Target, an HSR domain-containing protein from Peromyscus maniculatus bairdii (possibly a single domain of it): FELLTKARMFKHFHENKVEIASAITKPFPFLMSLQDRGFISEQKFQVSEENELSPDSKPVVYDILSDLQKKFSLPLLQVIFSTTHLKAYPDLKETMRSFLDGNYSSHLSCCPVVPQPLGPK

Starting binder, a 124-residue nanobody (VHH): QVQLQESGGGLVQAGESLRLSCAASGGDFRLYSMGWFRQAPGKEREFVASIIWSGTATYAMDFVKGRFTISRDNSKNTLYLQMNSLKPEDTAVYYCAAAEGFDLPTRPEDYDYWGQGTQVTVSS

The two are predicted to dock like this:
């Protein structure tokens, strides 16, 4: 991936964490994939799996994505949108497609009408 | 669901080249990482090469490195395999396959959609 591609992907990831987290409806295989590839520590994995402070799994995933954003990389996107995850979380397909829309910003004649929480700029 | 159809196979002599094509229809090609597999008579299906959805990263087995090049054209919904310096041991049915995702899968079970295959025969 090119440097410009990374910057574009980071901005889109940052703006769409709610959509990504909403698609990840259960801890397996997401948490195990992140641990296996070293994206989260054993301590973070154990706290997230037990979920002692939050019974709702959606806040857990959003918190994990927010932590991963601090060390964003293109390999992270390859894990999040892996073939394994798309089979387990079919709603990720639409979010993945939105990363591929290269013409998104070229249609800026005014405020975006897309259902993003914040426009890409 | 995506449908895949290979073409470009045939009979060639050792040292010659072939270009295989795989046309995709019925889905959003941009969602798929793509792969080529081959199967010789009496052998298991063998991974050859894969390419991610964007076309910017590829992986190929050592036995074809430097000879085969995988590529894709997302505007034409087509996957390619350029096969140079062909050898008799490259004789097989070649299959294209698709898996949704951004990773580079290499195992047959990682791929959900398969073409019918195209025969490549290399004579000495």
């Amino acid at each position: 991936f090119e440097l410009l591609t990374k910057a574009r992907m980071f901005k889109h990831f940052h703006e769409n964490k709610v959509e990504i987290a909403s698609a990840i409806t259960k801890p397996f295989p997401f948490l195990m994939s992140l641990q296996d590839r070293g994206f989260i520590s054993e301590q973070k994995f154990q706290v997230s799996e037990e979920n002692e402070l939050s019974p709702d799994s959606k806040p857990v995933v959003y918190d994990i994505l927010s932590d991963l954003q601090k060390k964003f990389s293109l390999p992270l996107l390859q894990v999040i949108f892996s073939t394994t995850h798309l089979k387990a979380y079919p709603d990720l397909k639409e979010t993945m497609r939105s990363f591929l829309d290269g013409n998104y910003s070229s249609h800026l004649s005014c405020c975006p009408v897309v259902p993003q929480p914040l426009g890409p700029k | 669901q995506v449908q895949l159809q290979e073409s470009g196979g045939g009979l060639v002599q050792a040292g010659e080249s072939l270009r295989l094509s795989c046309a995709a229809s019925g889905g959003d090609f941009r969602l798929y990482s793509m792969g080529w597999f081959r199967q010789a008579p009496g052998k298991e299906r063998e991974f050859v090469a894969s390419i991610i959805w964007s076309g910017t990263a590829t992986y190929a087995m050592d036995f074809v490195k430097g000879r085969f090049t995988i590529s894709r054209d997302n505007s034409k919904n087509t996957l390619y395999l350029q096969m140079n310096s062909l050898k008799p041991e490259d004789t097989a049915v070649y299959y294209c396959a698709a898996a949704e995702g951004f990773d580079l899968p290499t195992r047959p079970e990682d791929y959900d959609y398969w073409g019918q295959g195209t025969q490549v025969t290399v004579s000495s």

The site was a largely helical surface of the target, formed mainly by residues between Leu77 and Asp101, with Ser82 in a loop and further contributions from Thr5, Arg8 and Met9. All structures and effects on binding described here were computed, and none was measured in the laboratory. Residues were numbered sequentially along each chain, without an antibody numbering scheme. Each step mutated the best design so far, called the template. The starting binder could not be placed on the target with confidence.

Step 1 introduced Arg30→Gly in the binder's CDR1, where the arginine had no assignable contacts. For this variant, the predicted strength of binding fell. Its placement was also uncertain, so no contact could account for the decline.

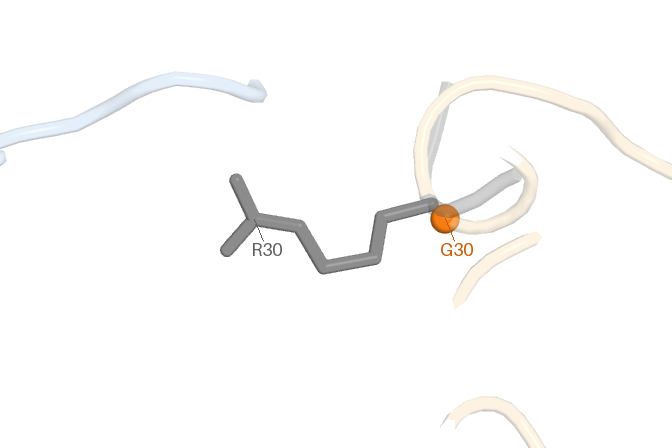
Arg30→Gly, with the old binder laid onto the new pose; close-ups show the old side chain in gray, the new in orange and target residues in blue, though none is near enough to appear here. These views use one predicted model apiece and draw its polar contacts as dashes; only those that persist from model to model count as bonds in the text.

Step 2 combined Glu100→Pro and Asp103→Glu in CDR3, neither position having known partners. The pair was evaluated for its effect on binding, and the prediction was unfavorable. The binding mode remained unresolved. Proline restricts the backbone and glutamate extends an acid's reach, but their effects could not be separated.

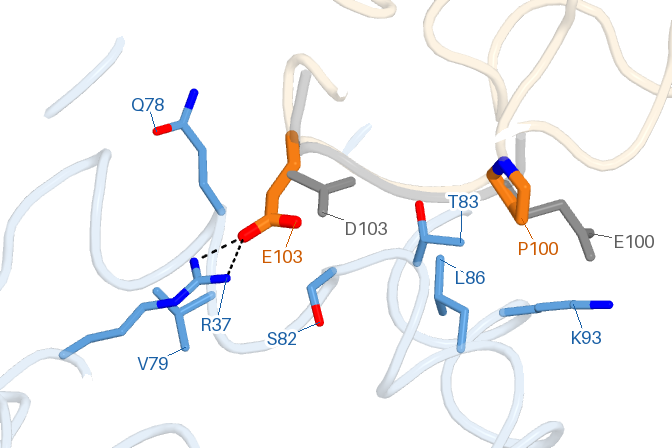
Glu100→Pro and Asp103→Glu, with target residues including Gln78, Ser82, Thr83 and Lys93.

Step 3 introduced Thr58→Glu in CDR2, again at a residue without defined contacts. The binder carrying it outperformed the template in predicted binding and replaced it. The complex now had an interpretable pose, but Glu58 made no consistent contact with the target, leaving the gain unexplained.

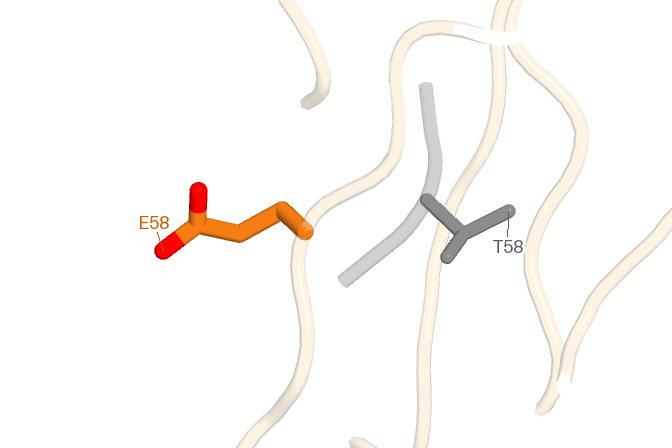
Thr58→Glu, with no target residue close enough to be drawn.

Step 4 paired Asp28→Tyr in CDR1 with Asp112→Gly in CDR3. Asp28 had formed a salt bridge with target Arg97, and Asp112 with target Lys87. The computed strength of binding dropped sharply, and the model no longer settled on a pose. Removing acids that complemented the target's basic side chains was the likely cause, although the share of each mutation was unknown.

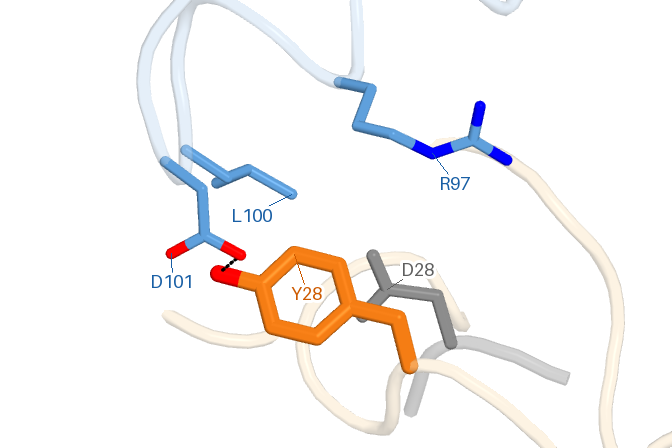
Asp28→Tyr, with target Arg97, Leu100 and Asp101.

Step 5 combined Arg30→Tyr with Leu104→Tyr in CDR3. Arg30 had lain against target Leu100 and formed a salt bridge with Asp101, while Leu104 had only grazed target Gln78. The predicted effect on binding was strongly unfavorable. No reliable placement remained. Tyrosine could not reproduce the arginine's charge pairing, but added bulk at binder position 104 may also have contributed.

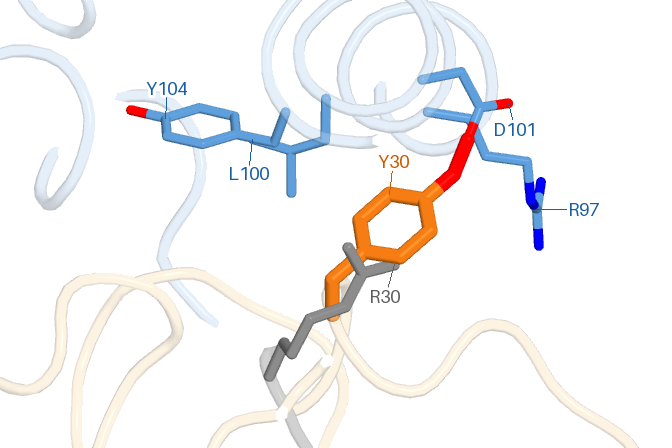
Arg30→Tyr, with target Arg97, Leu100, Asp101 and Tyr104.

Step 6 introduced Asp103→Ser. The aspartate had rested on target Ser82 and hydrogen-bonded to both the backbone and side chain of Thr83. This binder underperformed the template in modelled binding. Ser103 still touched Ser82, but the bonds to Thr83 disappeared, as did the packing of binder Leu31 on target Lys93. Serine was probably too short, and too weak an acceptor, to replace the carboxylate.

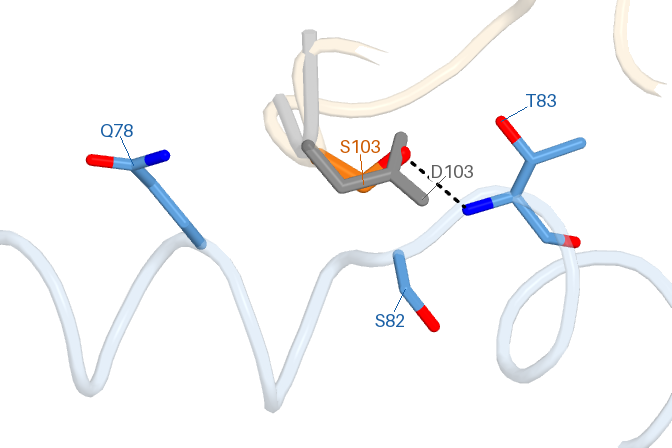
Asp103→Ser, with target Gln78, Ser82 and Thr83.

Step 7 combined Asp103→Thr and Asp112→Arg, replacing the binder's contacts with target Ser82 and Thr83 and its partner for Lys87. Predicted binding weakened greatly, and the pose became indeterminate. Threonine, like serine, lacks a carboxylate, and arginine would have set a positive charge beside Lys87. Either change, or both, could have been responsible.

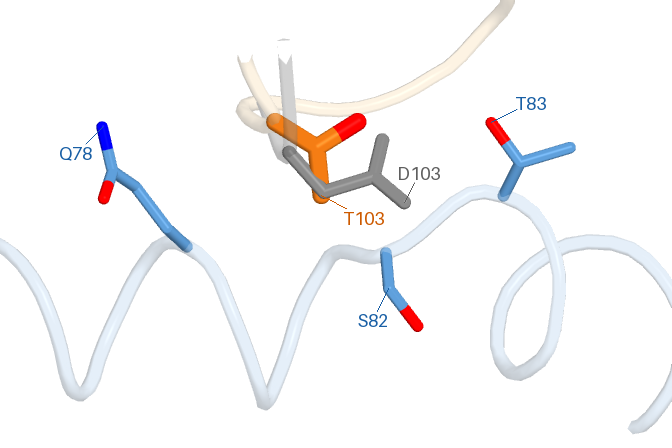
Asp103→Thr, with target Gln78, Ser82 and Thr83.

Step 8 introduced Asp28→Trp at the salt bridge to target Arg97. The computed effect on binding was unfavorable. Trp28 packed against Arg97, but the binder shifted, losing the Arg30 salt bridge to target Asp101, the Leu31 contact with Lys93 and the Phe102 backbone hydrogen bond to Gln78. Aromatic packing apparently held CDR1 in register less well than charge pairing did.

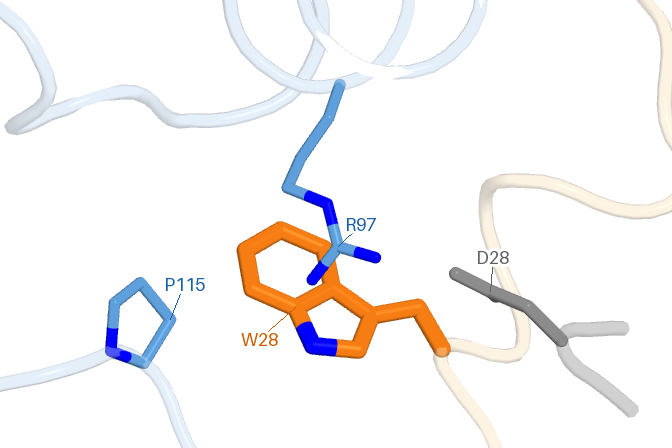
Asp28→Trp, with target Arg97 and Pro115.

Step 9 introduced Arg30→Asp, reversing the charge of the residue that had contacted target Leu100 and Asp101. The resulting binder fell far below the template in predicted binding. It could not be positioned reliably. An attraction to Asp101 had probably become a repulsion, and the shorter side chain offered less surface to Leu100.

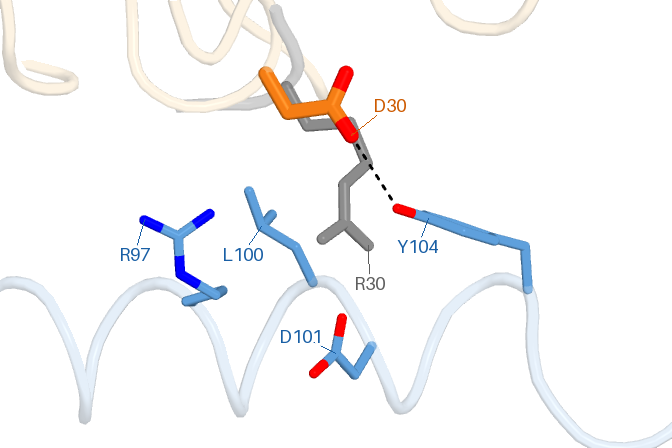
Arg30→Asp, with target Arg97, Leu100, Asp101 and Tyr104.

Step 10 introduced Phe102→Leu in CDR3. The ring had packed against target Gln78, Phe81, Met96 and Leu100, while the residue's backbone hydrogen-bonded to Gln78 and to the backbone of Phe81. The predicted strength of binding grew, and this variant became the template. Leu102 preserved the backbone bonds and the packing on Phe81 and Met96, but not on Gln78 or Leu100. Since no contact was added, the smaller, more flexible side chain may simply have fitted this hydrophobic patch more easily.

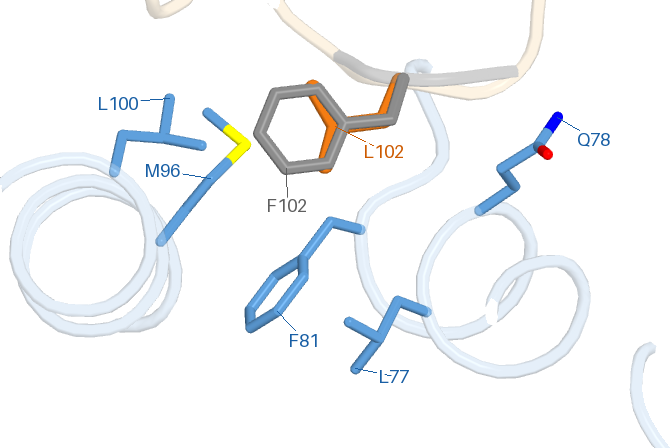
Phe102→Leu, with target Leu77, Gln78, Phe81, Met96 and Leu100.

Step 11 applied Arg30→Gly to the new template, in which Arg30 paired with target Asp101 but also lay near the like charge of Arg97. The prediction for binding was unfavorable. Gly30 only brushed target Leu100, and binder Leu31 gained packing on that residue. This packing and any relief of repulsion seemed insufficient to offset the lost salt bridge.

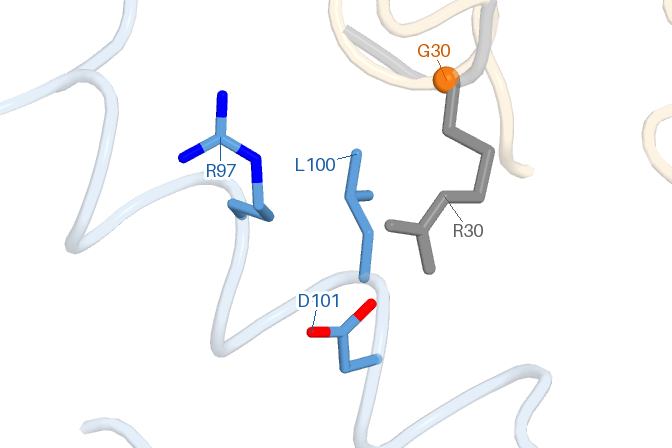
Arg30→Gly, with target Arg97, Leu100 and Asp101.

Step 12 introduced Ile52→Phe in CDR2, where isoleucine had packed on target Gln78. The binder carrying it lagged far behind the template in computed binding. No dependable pose was obtained, suggesting that the larger, rigid ring was poorly accommodated.

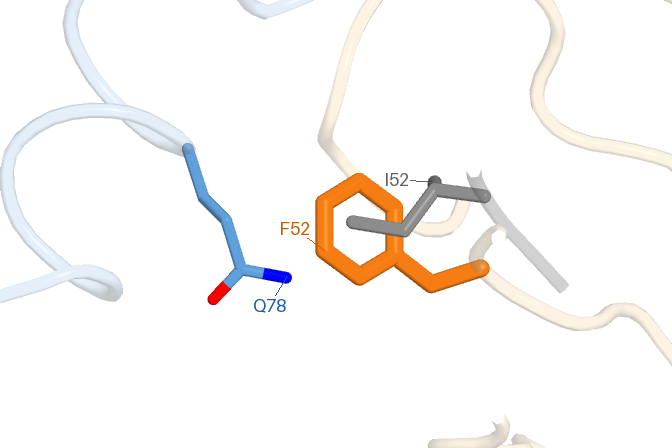
Ile52→Phe, with target Gln78.

Step 13 combined Ser33→Arg in CDR1 with Thr56→Leu in CDR2. Ser33 had made no persistent contact, and Thr56 had lightly touched target Gln78. Predicted binding strengthened, and both mutations were carried forward. Arg33 hydrogen-bonded to target Thr83, while Leu56 remained marginal at Gln78. The backbone of binder Glu100 also gained a hydrogen bond to Thr83, whereas Asp103 lost its bond to that side chain and kept the one to the backbone. The rearranged network around Thr83 was a plausible source of the gain, but neither mutation was tested alone.

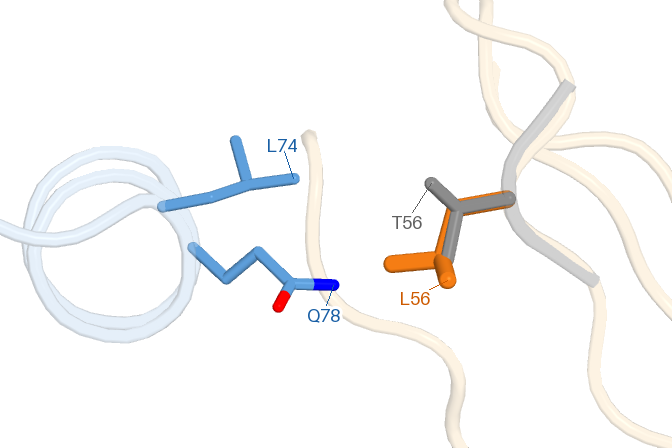
Thr56→Leu, with the old binder laid onto the new pose and target Leu74 and Gln78 drawn.

Step 14 applied Ile52→Phe to this template, where Ile52 made only slight contact with target Gln78. The modelled effect on binding was strongly unfavorable. Phe52 packed on Gln78 and binder Asp103 regained its bond to the Thr83 side chain, but Leu31 lost its packing on target Lys93, and Asp112 its salt bridge to Lys87. The ring appeared to make its local contact at the expense of more distant ones, consistent with excess bulk.

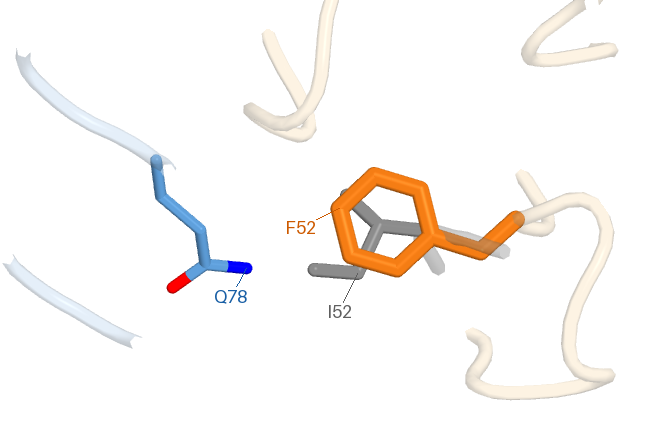
Ile52→Phe, with target Gln78.

Step 15 introduced Leu102→Tyr. The leucine had packed on target Gln78, Phe81 and Met96, with backbone hydrogen bonds to Gln78 and Phe81. This binder was predicted to bind far less well than the template, and its placement was uncertain. Phenylalanine had supported a pose here in earlier templates, so the added hydroxyl, both polar and lengthening the ring's reach, was the likely difficulty.

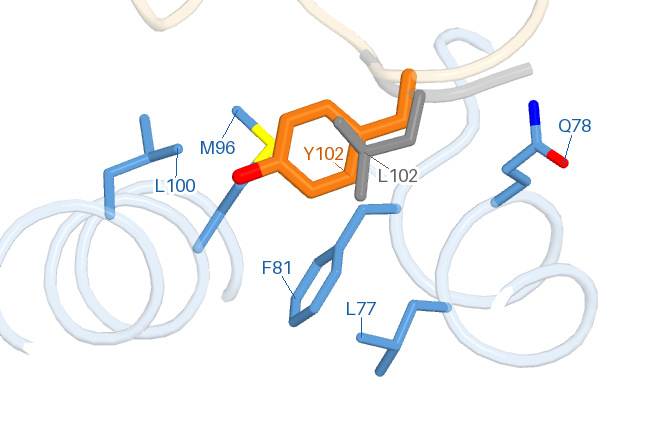
Leu102→Tyr, with target Leu77, Gln78, Phe81, Met96 and Leu100.

Step 16 applied Arg30→Gly to the same template, in which Arg30 formed its salt bridge with target Asp101. The predicted strength of binding shrank greatly. The binder moved: the Gly30 backbone hydrogen-bonded to target Tyr104, Trp53 packed on target Asn103, and Leu31 left Lys93. Without the salt bridge, CDR1 had probably lost an anchor that the new contacts could not replace.

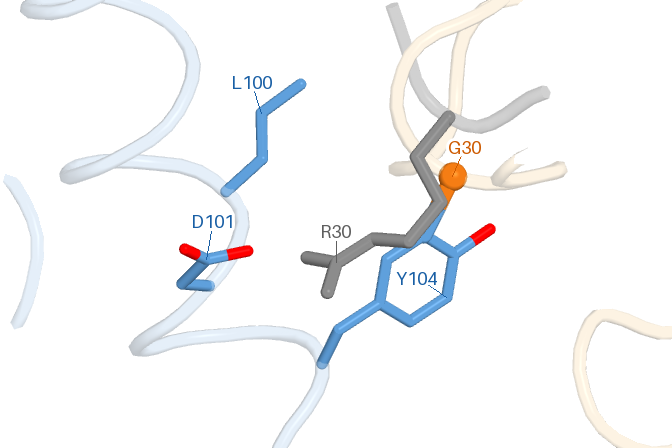
Arg30→Gly, with target Leu100, Asp101 and Tyr104.

The best design overall came from step 13 and carried Ser33→Arg, Thr56→Leu, Thr58→Glu and Phe102→Leu. Its predicted binding was far better than that of the starting binder, although confidence in the interface was only moderate.

Final binder: QVQLQESGGGLVQAGESLRLSCAASGGDFRLYRMGWFRQAPGKEREFVASIIWSGLAEYAMDFVKGRFTISRDNSKNTLYLQMNSLKPEDTAVYYCAAAEGLDLPTRPEDYDYWGQGTQVTVSS

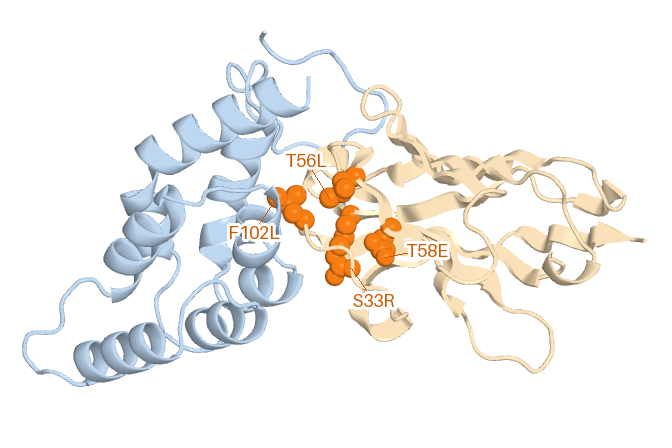
The final complex, with the target in pale blue, the binder in pale orange and side chains that differ from the start as orange spheres.

The predictions favored a binder that combined complementary charges with a compact hydrophobic contact. Arginine at binder position 30, opposite target Asp101, was preferred to every replacement tried. Aspartate suited position 28, opposite Arg97, and position 112, opposite Lys87, although the latter was changed only alongside other mutations. Position 102 favored leucine against target Phe81 and Met96, with its backbone bonded to Gln78 and Phe81. Target Thr83 was met by polar partners: Asp103, Arg33 and the backbone of Glu100.

In the final model, binder Glu100 also formed a salt bridge with target Lys93, Leu31 packed on Lys93, Met96 and Arg97, and Trp53 covered Met9 and Leu100, though none of these binder residues was tested individually. Glu58 was favored for reasons the contacts did not reveal. The predictions argued against removing or reversing the paired charges, replacing Asp103 with a small hydroxyl side chain, and placing tryptophan at position 28, phenylalanine at 52 or tyrosine at 102.